# A nanobody on a Streptococcus acetyltransferase, swap by swap

The target is an acetyltransferase from Streptococcus, perhaps a single domain of it. The binder is a nanobody, numbered sequentially along the chain shown.

Target sequence: MTELEKMLAGHLYDASDPVLRQEREVARKQMANFNRELEPKKRSSILKEWLGQTGQDIYMEPHFVCDYGSNIYLGENFYANFNTTMLDVCEIHIGKNAMIGPNCQFLYL

Starting binder sequence: QVQLVESGGGLVQPGRSLRLSCAASGYKYKINVMAWYRQAPGKQRELVASISIDGSTYYADSVKGRFTISRDNGKNTVYLQMNSLKPEDTAVYYCNVPRSRYWGQGTQVTVSS

In silico complex, binder last:
């Protein structure tokens, strides 16, 4: 198993693995781009290109924080207010029409 | 549906070169990291090289200085230039996009006198 496969399966894994490090480095750049972007449509476009999957009509307020982004799957009509944290060392799946209030944390999914 | 197709393997003599290609299709998003793994008979699959969309690279110690990973972001294609091949490089080489957890079917590289 690769270290990514171990991580997503809930096994002990090496967080210093080069592929995992490279994925987190890309995620940090995407978080920075998202969190400095003032236009809501552009913020949504960043999520659509970055996250594991999204619906067409999604919306999120800054400041968004995650480990990878690529392990996050959002359904249609997703809405999140300010300061959402998603520690996606496991897959995070959120269904259709979810409305997330401010300061929501997904830490042990 | 995501597909990964490797090509470029073959039988070569020690000291020769091969260039592997892997084309990724069916992606609706930008591919961040692309990687080459290899698996020799009776051994575990090992990371050979990886490259991020920003161009950062990693190489296993056993291939540093001999192998070069590169990518064409416009084609979602990753390459592995393998120079100075040794018998210990004999393996099936797999392309992987870690985010998608998809693997290609692999391409055989055999280095033998």
């Amino acid at each position: 198993m690769t270290e990514l496969e171990k991580m997503l399966a809930g096994h002990l894994y090496d967080a210093s693995d080069p592929v995992l490090r490279q994925e987190r480095e890309v995620a940090r750049k995407q978080m920075a781009n998202f969190n400095r972007e003032l236009e809501p449509k552009k913020r949504s476009s960043i999520l659509k290109e970055w996250l594991g999957q999204t619906g067409q009509d999604i919306y999120m307020e800054p400041h968004f924080v995650c480990d990878y982004g690529s392990n996050i799957y959002l359904g249609e009509n997703f809405y999140a207010n300010f300061n959402t944290t998603m520690l996606d060392v496991c897959e995070i799946h959120i269904g259709k029409n979810a409305m997330i209030g401010p300061n929501c944390q997904f830490l042990y999914l | 549906q995501v597909q990964l197709v490797e090509s470029g393997g073959g039988l070569v003599q020690p000291g020769r070169s091969l260039r592997l290609s892997c084309a990724a299709s069916g992606y609706k998003y930008k591919i961040n990291v692309m990687a080459w793994y290899r698996q020799a008979p009776g051994k575990q699959r090992e990371l050979v090289a990886s490259i991020s969309i920003d161009g950062s690279t990693y190489y296993a110690d056993s291939v540093k200085g001999r192998f070069t990973i590169s990518r064409d972001n416009g084609k979602n294609t990753v390459y592995l230039q393998m120079n100075s091949l040794k018998p210990e490089d004999t393996a099936v080489y797999y392309c992987n996009v870690p985010r998608s957890r998809y693997w290609g079917q692999g391409t055989q590289v055999t280095v033998s006198s």

The site on the target is mostly helical. Leu4, Met7, Leu8, Pro18, Val19 and Val26 give it a greasy surface, while Glu23, Lys29, Glu49 and Glu91 add charge. Loop residues Tyr68, Ser70 and Asn71 lie alongside.

The starting binder meets this site with all three CDRs and some framework. In CDR2, binder Asp54 forms a salt bridge with target Lys29. In CDR3, binder Arg101 does the same with target Glu91, and binder Arg99 hydrogen-bonds to the backbone of target Trp50 and Leu51.

Structures and rankings here are all computed, not measured; whether any design binds is unknown. Each step is compared with the parent sequence, the best-ranked design so far.

## 1. Ile53→Leu

This swap in CDR2 ranks about level with the parent sequence, which stays as it is. Ile53 rests against target Val26; Leu53 only grazes target Glu49. Leucine and isoleucine match in size and greasiness, which may be why so little changes.

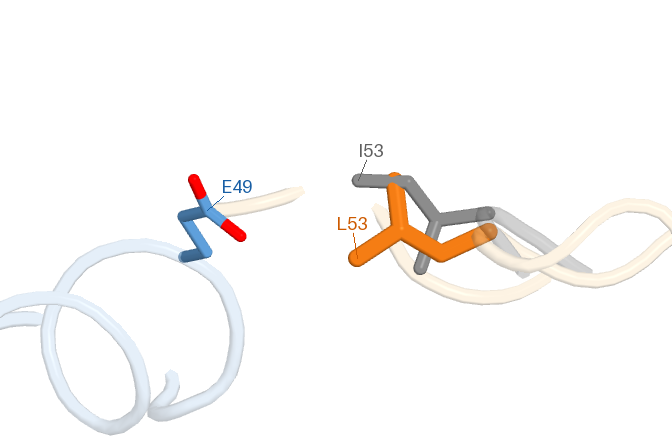
Ile53→Leu near target Glu49, with the old binder laid onto the new pose; the old side chain is gray, the new one orange and the target blue. Dashes in these pictures mark polar contacts in a single prediction; the text goes by what most predictions agree on, which may be fewer bonds.

## 2. Val33→Lys

This CDR1 swap ranks far worse, and the parent sequence stays. Val33 sits against target Gln22 and Glu23. With lysine the model no longer places the complex reliably, so the new contacts can't be read. A likely reason is that a long, charged chain replaces a small, greasy one.

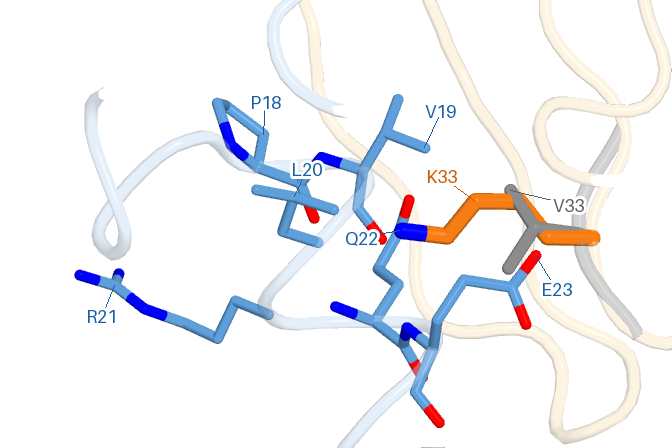
Val33→Lys laid onto the earlier design's pose, near target Gln22 and Glu23.

## 3. Tyr29→His/Thr57→Tyr/Tyr58→Leu

Together, these swaps in CDR1 and CDR2 rank far worse, so none is kept. In the parent sequence, Tyr29 lies on target Glu49, Tyr58 covers target Pro18, and Thr57 just reaches target Gln22. The triple variant has no trustworthy pose, and nothing here shows which swap does the harm.

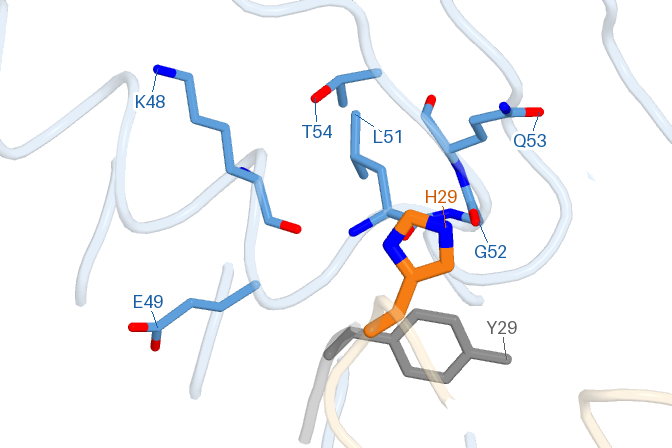
Tyr29→His laid onto the earlier design's pose, near target Glu49, Leu51 and Gly52.

## 4. Ile53→Glu

Back at CDR2 position 53, glutamate ranks about the same as isoleucine, and the parent sequence is unchanged. Ile53 touches target Val26, whereas Glu53 holds no lasting contact with the target. Since greasy leucine and charged glutamate both leave the ranking level, this position probably contributes little.

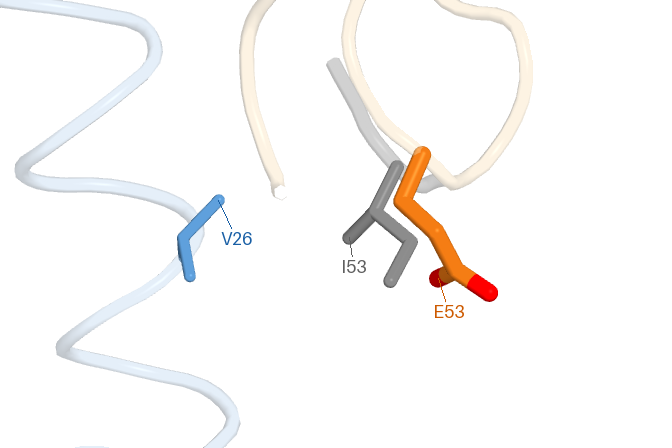
Ile53→Glu near target Val26.

## 5. Ile51→Leu

This CDR2 swap also ranks level, and the parent sequence stays. Both side chains make only slight contact with target Gln22. Neighboring Ser52 gains contact with Gln22, while Tyr29 loses target Glu49. The two residues are alike in size and polarity, which fits the small effect.

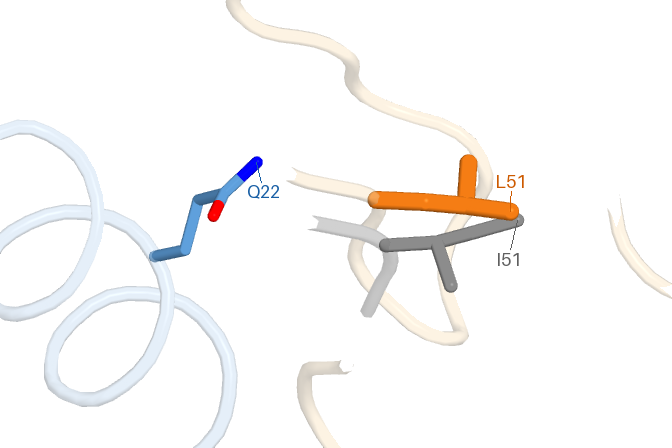
Ile51→Leu near target Gln22.

## 6. Arg99→Phe

This CDR3 swap ranks better and becomes part of the parent sequence. Arg99 hydrogen-bonds to the backbone of target Trp50 and Leu51 and touches Ser70. Phe99 gives up those bonds and instead spreads over target Leu4, Met7, Glu23, Tyr68, Ser70 and Asn71. A large, greasy ring probably suits the nonpolar part of this surface better than a charged chain does.

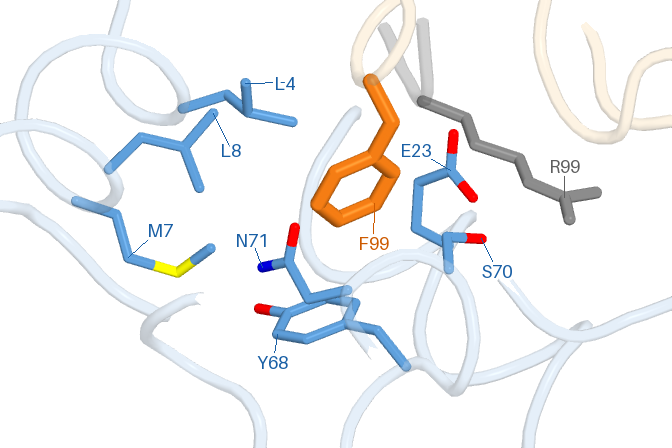
Arg99→Phe among target Leu4, Met7, Leu8, Glu23, Tyr68, Ser70 and Asn71.

## 7. Ile31→Pro

This CDR1 swap ranks better, so Pro31 joins Phe99 in the parent sequence. Neither isoleucine nor proline touches the target steadily at this position. The visible change is next door: binder Asn32 gains hydrogen bonds to target Ser70 and to the backbone of target Trp50. The benefit may therefore be indirect, though the contacts don't prove it.

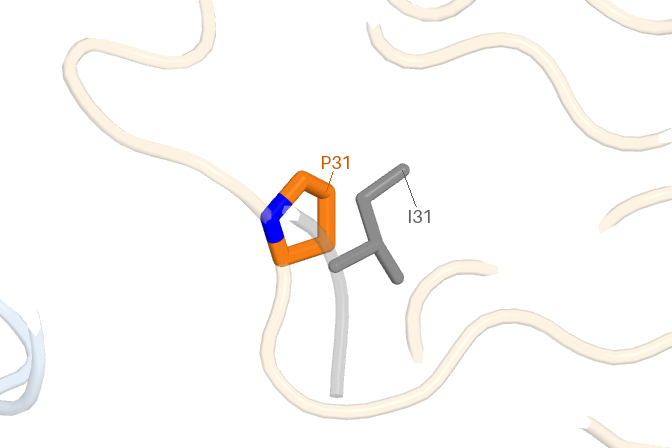
Ile31→Pro, with no target residue close enough to be drawn.

## 8. Ser52→Thr/Pro98→Val/Phe99→His

This set, one swap in CDR2 and two in CDR3, ranks worse and is dropped. Thr52 touches target Gln22 and Val26 more firmly than Ser52 does, and Val98 adds Leu4 and Glu23 to the Val19 contact that Pro98 makes. His99 gains hydrogen bonds to target Glu23 and Asn71 but loses Met7, Leu8 and Tyr68. That smaller, more polar ring may cost greasy contact, but the three effects can't be separated.

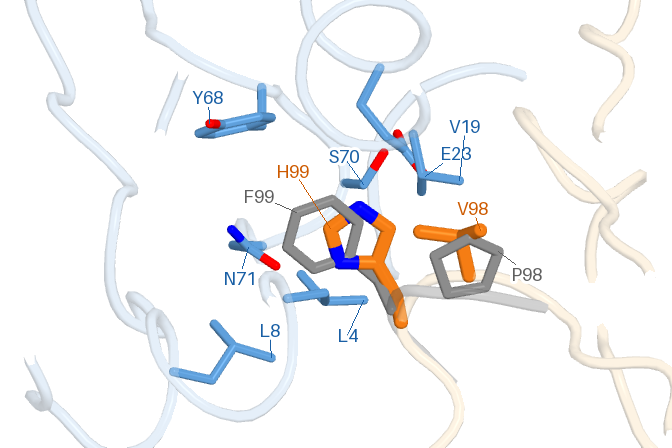
Phe99→His and Pro98→Val near target Leu4, Leu8, Val19, Glu23 and Asn71.

## 9. Ser50→Ala

This CDR2 swap ranks about the same, leaving the parent sequence alone. Ser50 hydrogen-bonds to target Gln22 through both its side chain and its backbone. Ala50 has no hydroxyl and merely brushes Val19 and Gln22. Losing those bonds costs little in the prediction, and the contacts don't explain why.

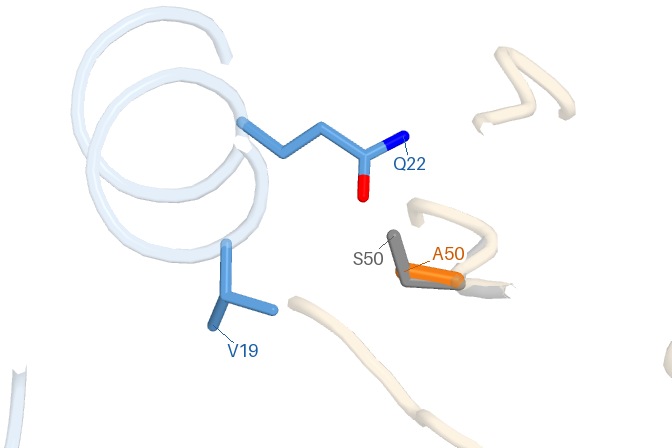
Ser50→Ala near target Val19 and Gln22.

## 10. Tyr29→Lys/Ile51→His/Tyr58→Ser

These swaps in CDR1 and CDR2 together rank level, so none is carried forward. Tyr29 has no steady contact in this parent sequence; Lys29 lies on target Glu49 and hydrogen-bonds to the backbone of Leu51. His51 grazes Gln22 as Ile51 did, and Ser58 still touches Pro18. Binder Asn32, however, trades its bonds to Trp50 and Ser70 for one to Glu23. Gains and losses may cancel.

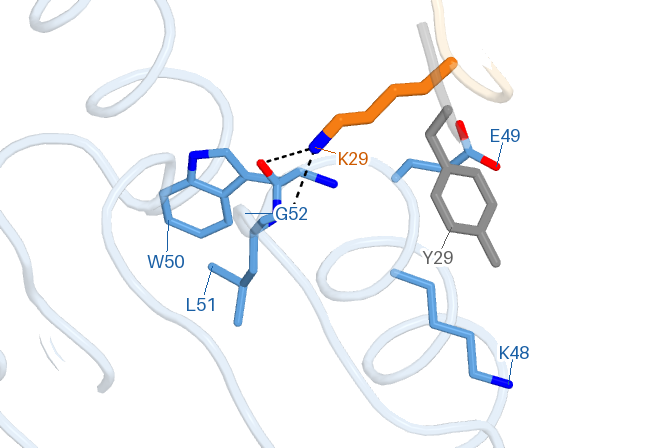
Tyr29→Lys near target Glu49, Trp50, Leu51 and Gly52.

## 11. Pro98→Met

This CDR3 swap ranks far worse, and Pro98 stays. Proline rests on target Val19; methionine loses that contact and only skims Glu23 and Tyr73. Both residues are nonpolar, so polarity doesn't account for the drop. Methionine's longer side chain may simply fit poorly here.

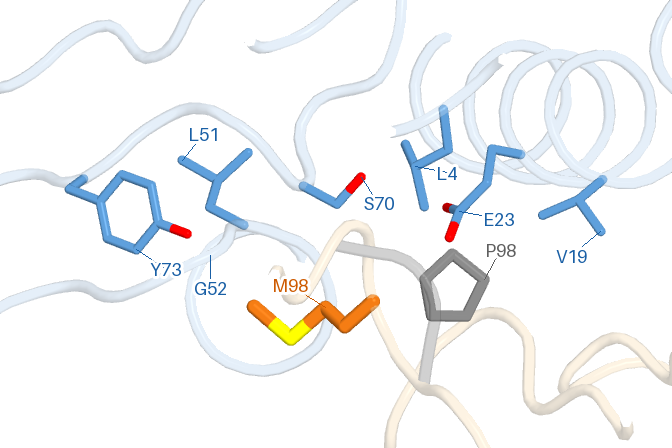
Pro98→Met near target Val19, Glu23 and Tyr73.

## 12. Phe99→Arg

Returning arginine to this CDR3 position ranks worse, so Phe99 remains. Arg99 gains a salt bridge with target Glu23 and hydrogen bonds to Asn71 and the backbone of Ser70, but it gives up Met7, Leu8 and Tyr68. Elsewhere, binder Arg101 loses its salt bridge with Glu91, and binder Trp103 its hydrogen bond to Glu5. The new charge pairing probably doesn't repay the lost greasy contact.

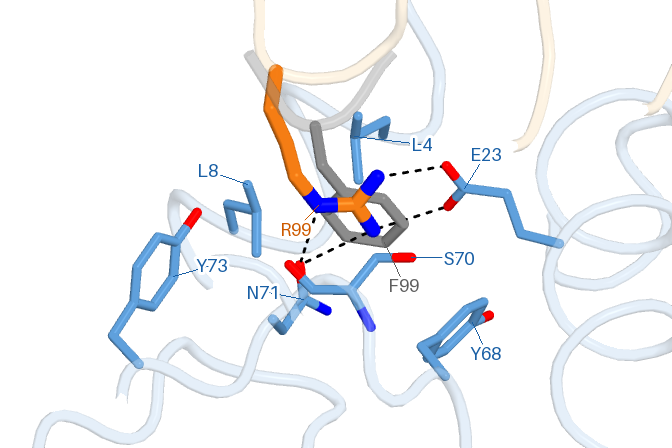
Phe99→Arg near target Leu4, Glu23, Ser70 and Asn71.

## 13. Tyr29→Lys/Lys30→Ser/Ser50→Asn

This trio in CDR1 and CDR2 ranks better, and all three swaps enter the parent sequence. Lys29 now sits against target Glu49 and Gly52, while Ser30, like Lys30, only grazes Glu49. Asn50 keeps a hydrogen bond to Gln22, adds one to the backbone of Pro18, and touches Val19. Lysine's charge suits nearby Glu49, and asparagine's polar side chain suits the bonds at position 50, but the trio shares the credit.

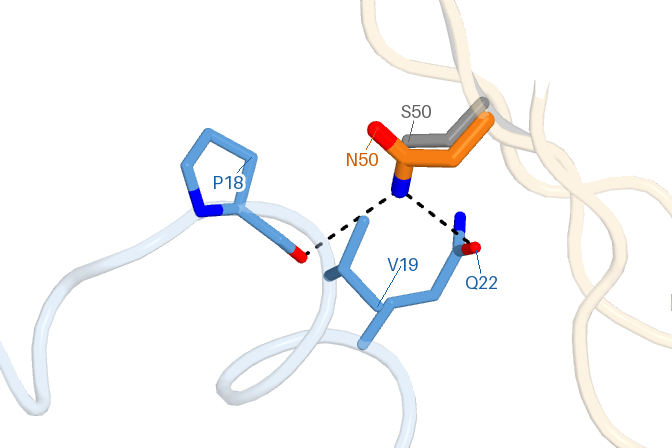
Ser50→Asn near target Pro18, Val19 and Gln22.

## 14. Ser30→Arg/Asn50→Met/Asp54→Thr

This set, again in CDR1 and CDR2, ranks far worse and is rejected. Arg30 does gain a salt bridge with target Glu49. Met50 still covers Pro18, Val19 and Gln22 but makes no hydrogen bonds, and Thr54 touches target Lys29 without the salt bridge that Asp54 forms. Lost polar and charged pairings plausibly outweigh the gain, though no single swap can be blamed.

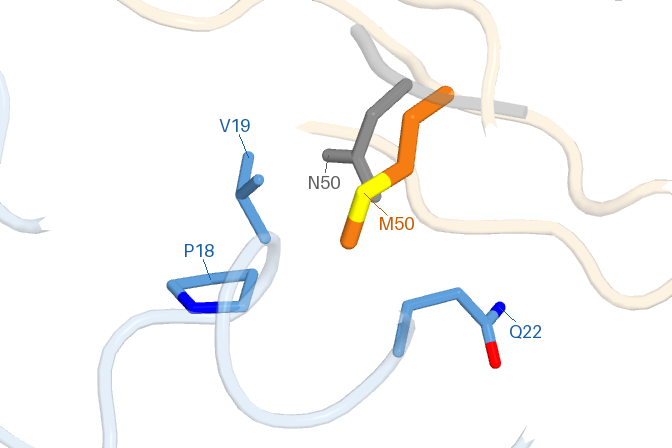
Asn50→Met near target Pro18, Val19 and Gln22.

## 15. Lys29→Leu/Ile51→Arg/Ser56→Thr

These CDR1 and CDR2 swaps rank far worse together, so the parent sequence holds. There, binder Lys29 lies on target Glu49 and Gly52, and the backbones of Ile51 and Ser56 hydrogen-bond to Gln22. The variant's pose is too uncertain to read. Leucine does remove a positive charge beside Glu49, but that is only one of three changes.

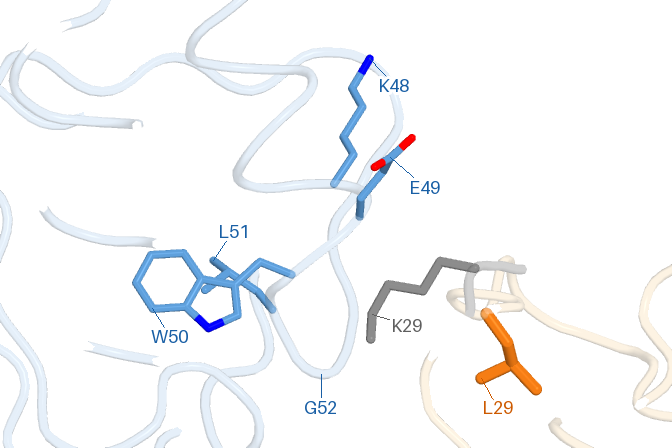
Lys29→Leu near target Glu49, Leu51 and Gly52.

## 16. Val33→Tyr

This CDR1 swap ranks far worse, and Val33 stays. Tyr33 touches target Gln22 and Val26 but no longer Glu23. Around it, binder Asn32 loses its hydrogen bonds to Ser70 and the Trp50 backbone, and Asn50 loses Val19. As with lysine at this position, the larger side chain is probably too big for the space.

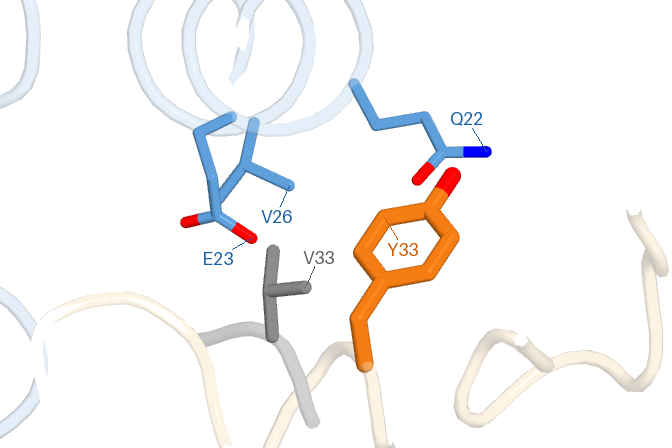
Val33→Tyr near target Gln22, Glu23 and Val26.

## 17. Phe99→Arg

The CDR3 swap from step 12, now tested in the newer parent sequence, again ranks worse, and Phe99 stays. Arg99 makes the same salt bridge with target Glu23, and binder Lys29 gains a hydrogen bond to the backbone of Leu51. The losses recur too: Met7, Leu8 and Tyr68 at position 99, and Glu91 for binder Arg101. The preference for a greasy ring seems to hold in both backgrounds.

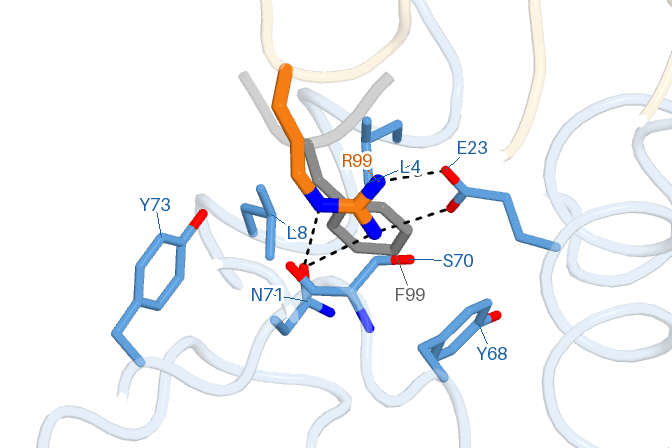
Phe99→Arg in the newer parent sequence, near target Leu4, Glu23, Ser70 and Asn71.

## 18. Ser56→Tyr

This CDR2 swap ranks about level, and the parent sequence is kept. Residue 56 hydrogen-bonds to target Gln22 through its backbone, before and after. Because the side chain isn't what makes that bond, its size probably matters little.

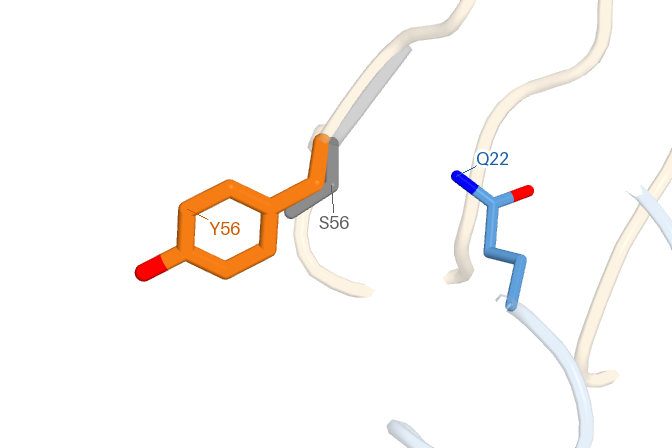
Ser56→Tyr near target Gln22.

## 19. Asn32→Asp/Ser52→Phe/Tyr58→Asn

This set across CDR1 and CDR2 ranks far worse and is discarded. In the parent sequence, Asn32 touches Val26 and hydrogen-bonds to Ser70 and the Trp50 backbone, Ser52 contacts Gln22, and Tyr58 covers Pro18. No reliable pose emerges for the variant. The set adds a negative charge and a bulky ring, but their separate effects are unknown.

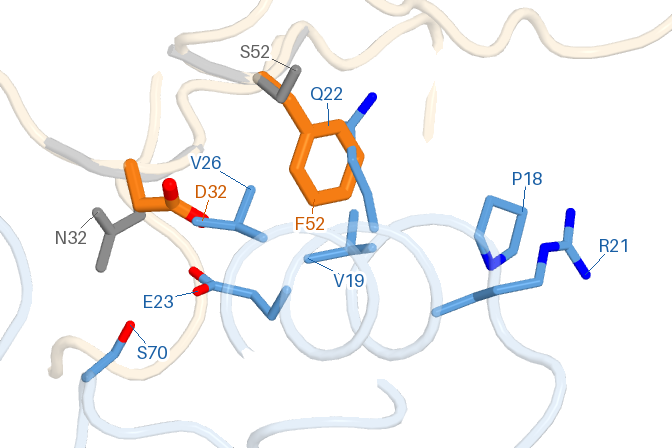
Asn32→Asp and Ser52→Phe laid onto the earlier design's pose, near target Gln22, Val26 and Ser70.

## The final design

The best-ranked design is the parent sequence set at step 13. It carries Tyr29→Lys, Lys30→Ser, Ile31→Pro, Ser50→Asn and Arg99→Phe, and it ranks far better than the start, with a confidently predicted interface.

Final binder sequence: QVQLVESGGGLVQPGRSLRLSCAASGYKKSPNVMAWYRQAPGKQRELVANISIDGSTYYADSVKGRFTISRDNGKNTVYLQMNSLKPEDTAVYYCNVPFSRYWGQGTQVTVSS

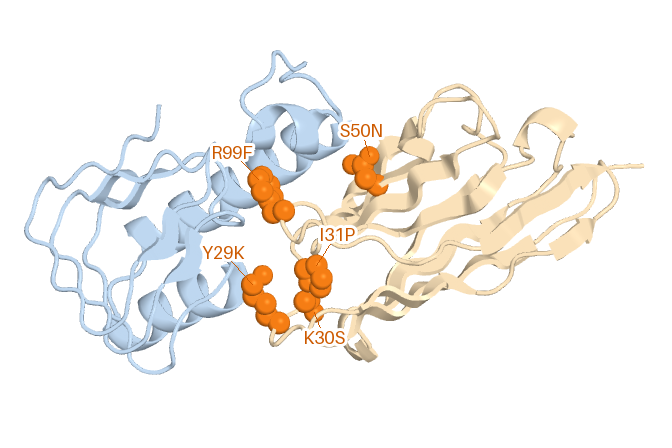
The whole final complex, with the target pale blue, the binder pale orange and the changed side chains as orange spheres.

## What this target wants from a binder

The clearest lesson is at position 99 in CDR3. The predictions favor phenylalanine there, spread over target Leu4, Met7 and Leu8; arginine ranks worse each time it replaces it, even with a salt bridge to Glu23. Histidine also appears in a worse-ranked set. Beside it, keep Pro98 on target Val19, since methionine ranks far worse.

In CDR1, position 33 calls for something small and greasy: valine holds, while lysine and tyratosine both fall far behind. Pro31 helps without touching the target, perhaps through Asn32, whose polar side chain reaches Ser70 and Trp50.

Other preferences are less certain because swaps came together. Lys29 beside target Glu49 and Asn50 near Pro18 and Gln22 belong to a favorable trio, yet lysine in another set brings no gain, and alanine for the earlier Ser50 changes little. Keeping Asp54 opposite target Lys29 is sensible, as is keeping Arg101 opposite Glu91, though neither is tested alone.

Positions 51, 53 and 56 tolerate some change: leucine at 51, leucine or glutamate at 53, and tyrosine at 56 all rank about level. Overall, the predictions favor greasy contact at the center of CDR3, matched charges around it, and no bulk at position 33.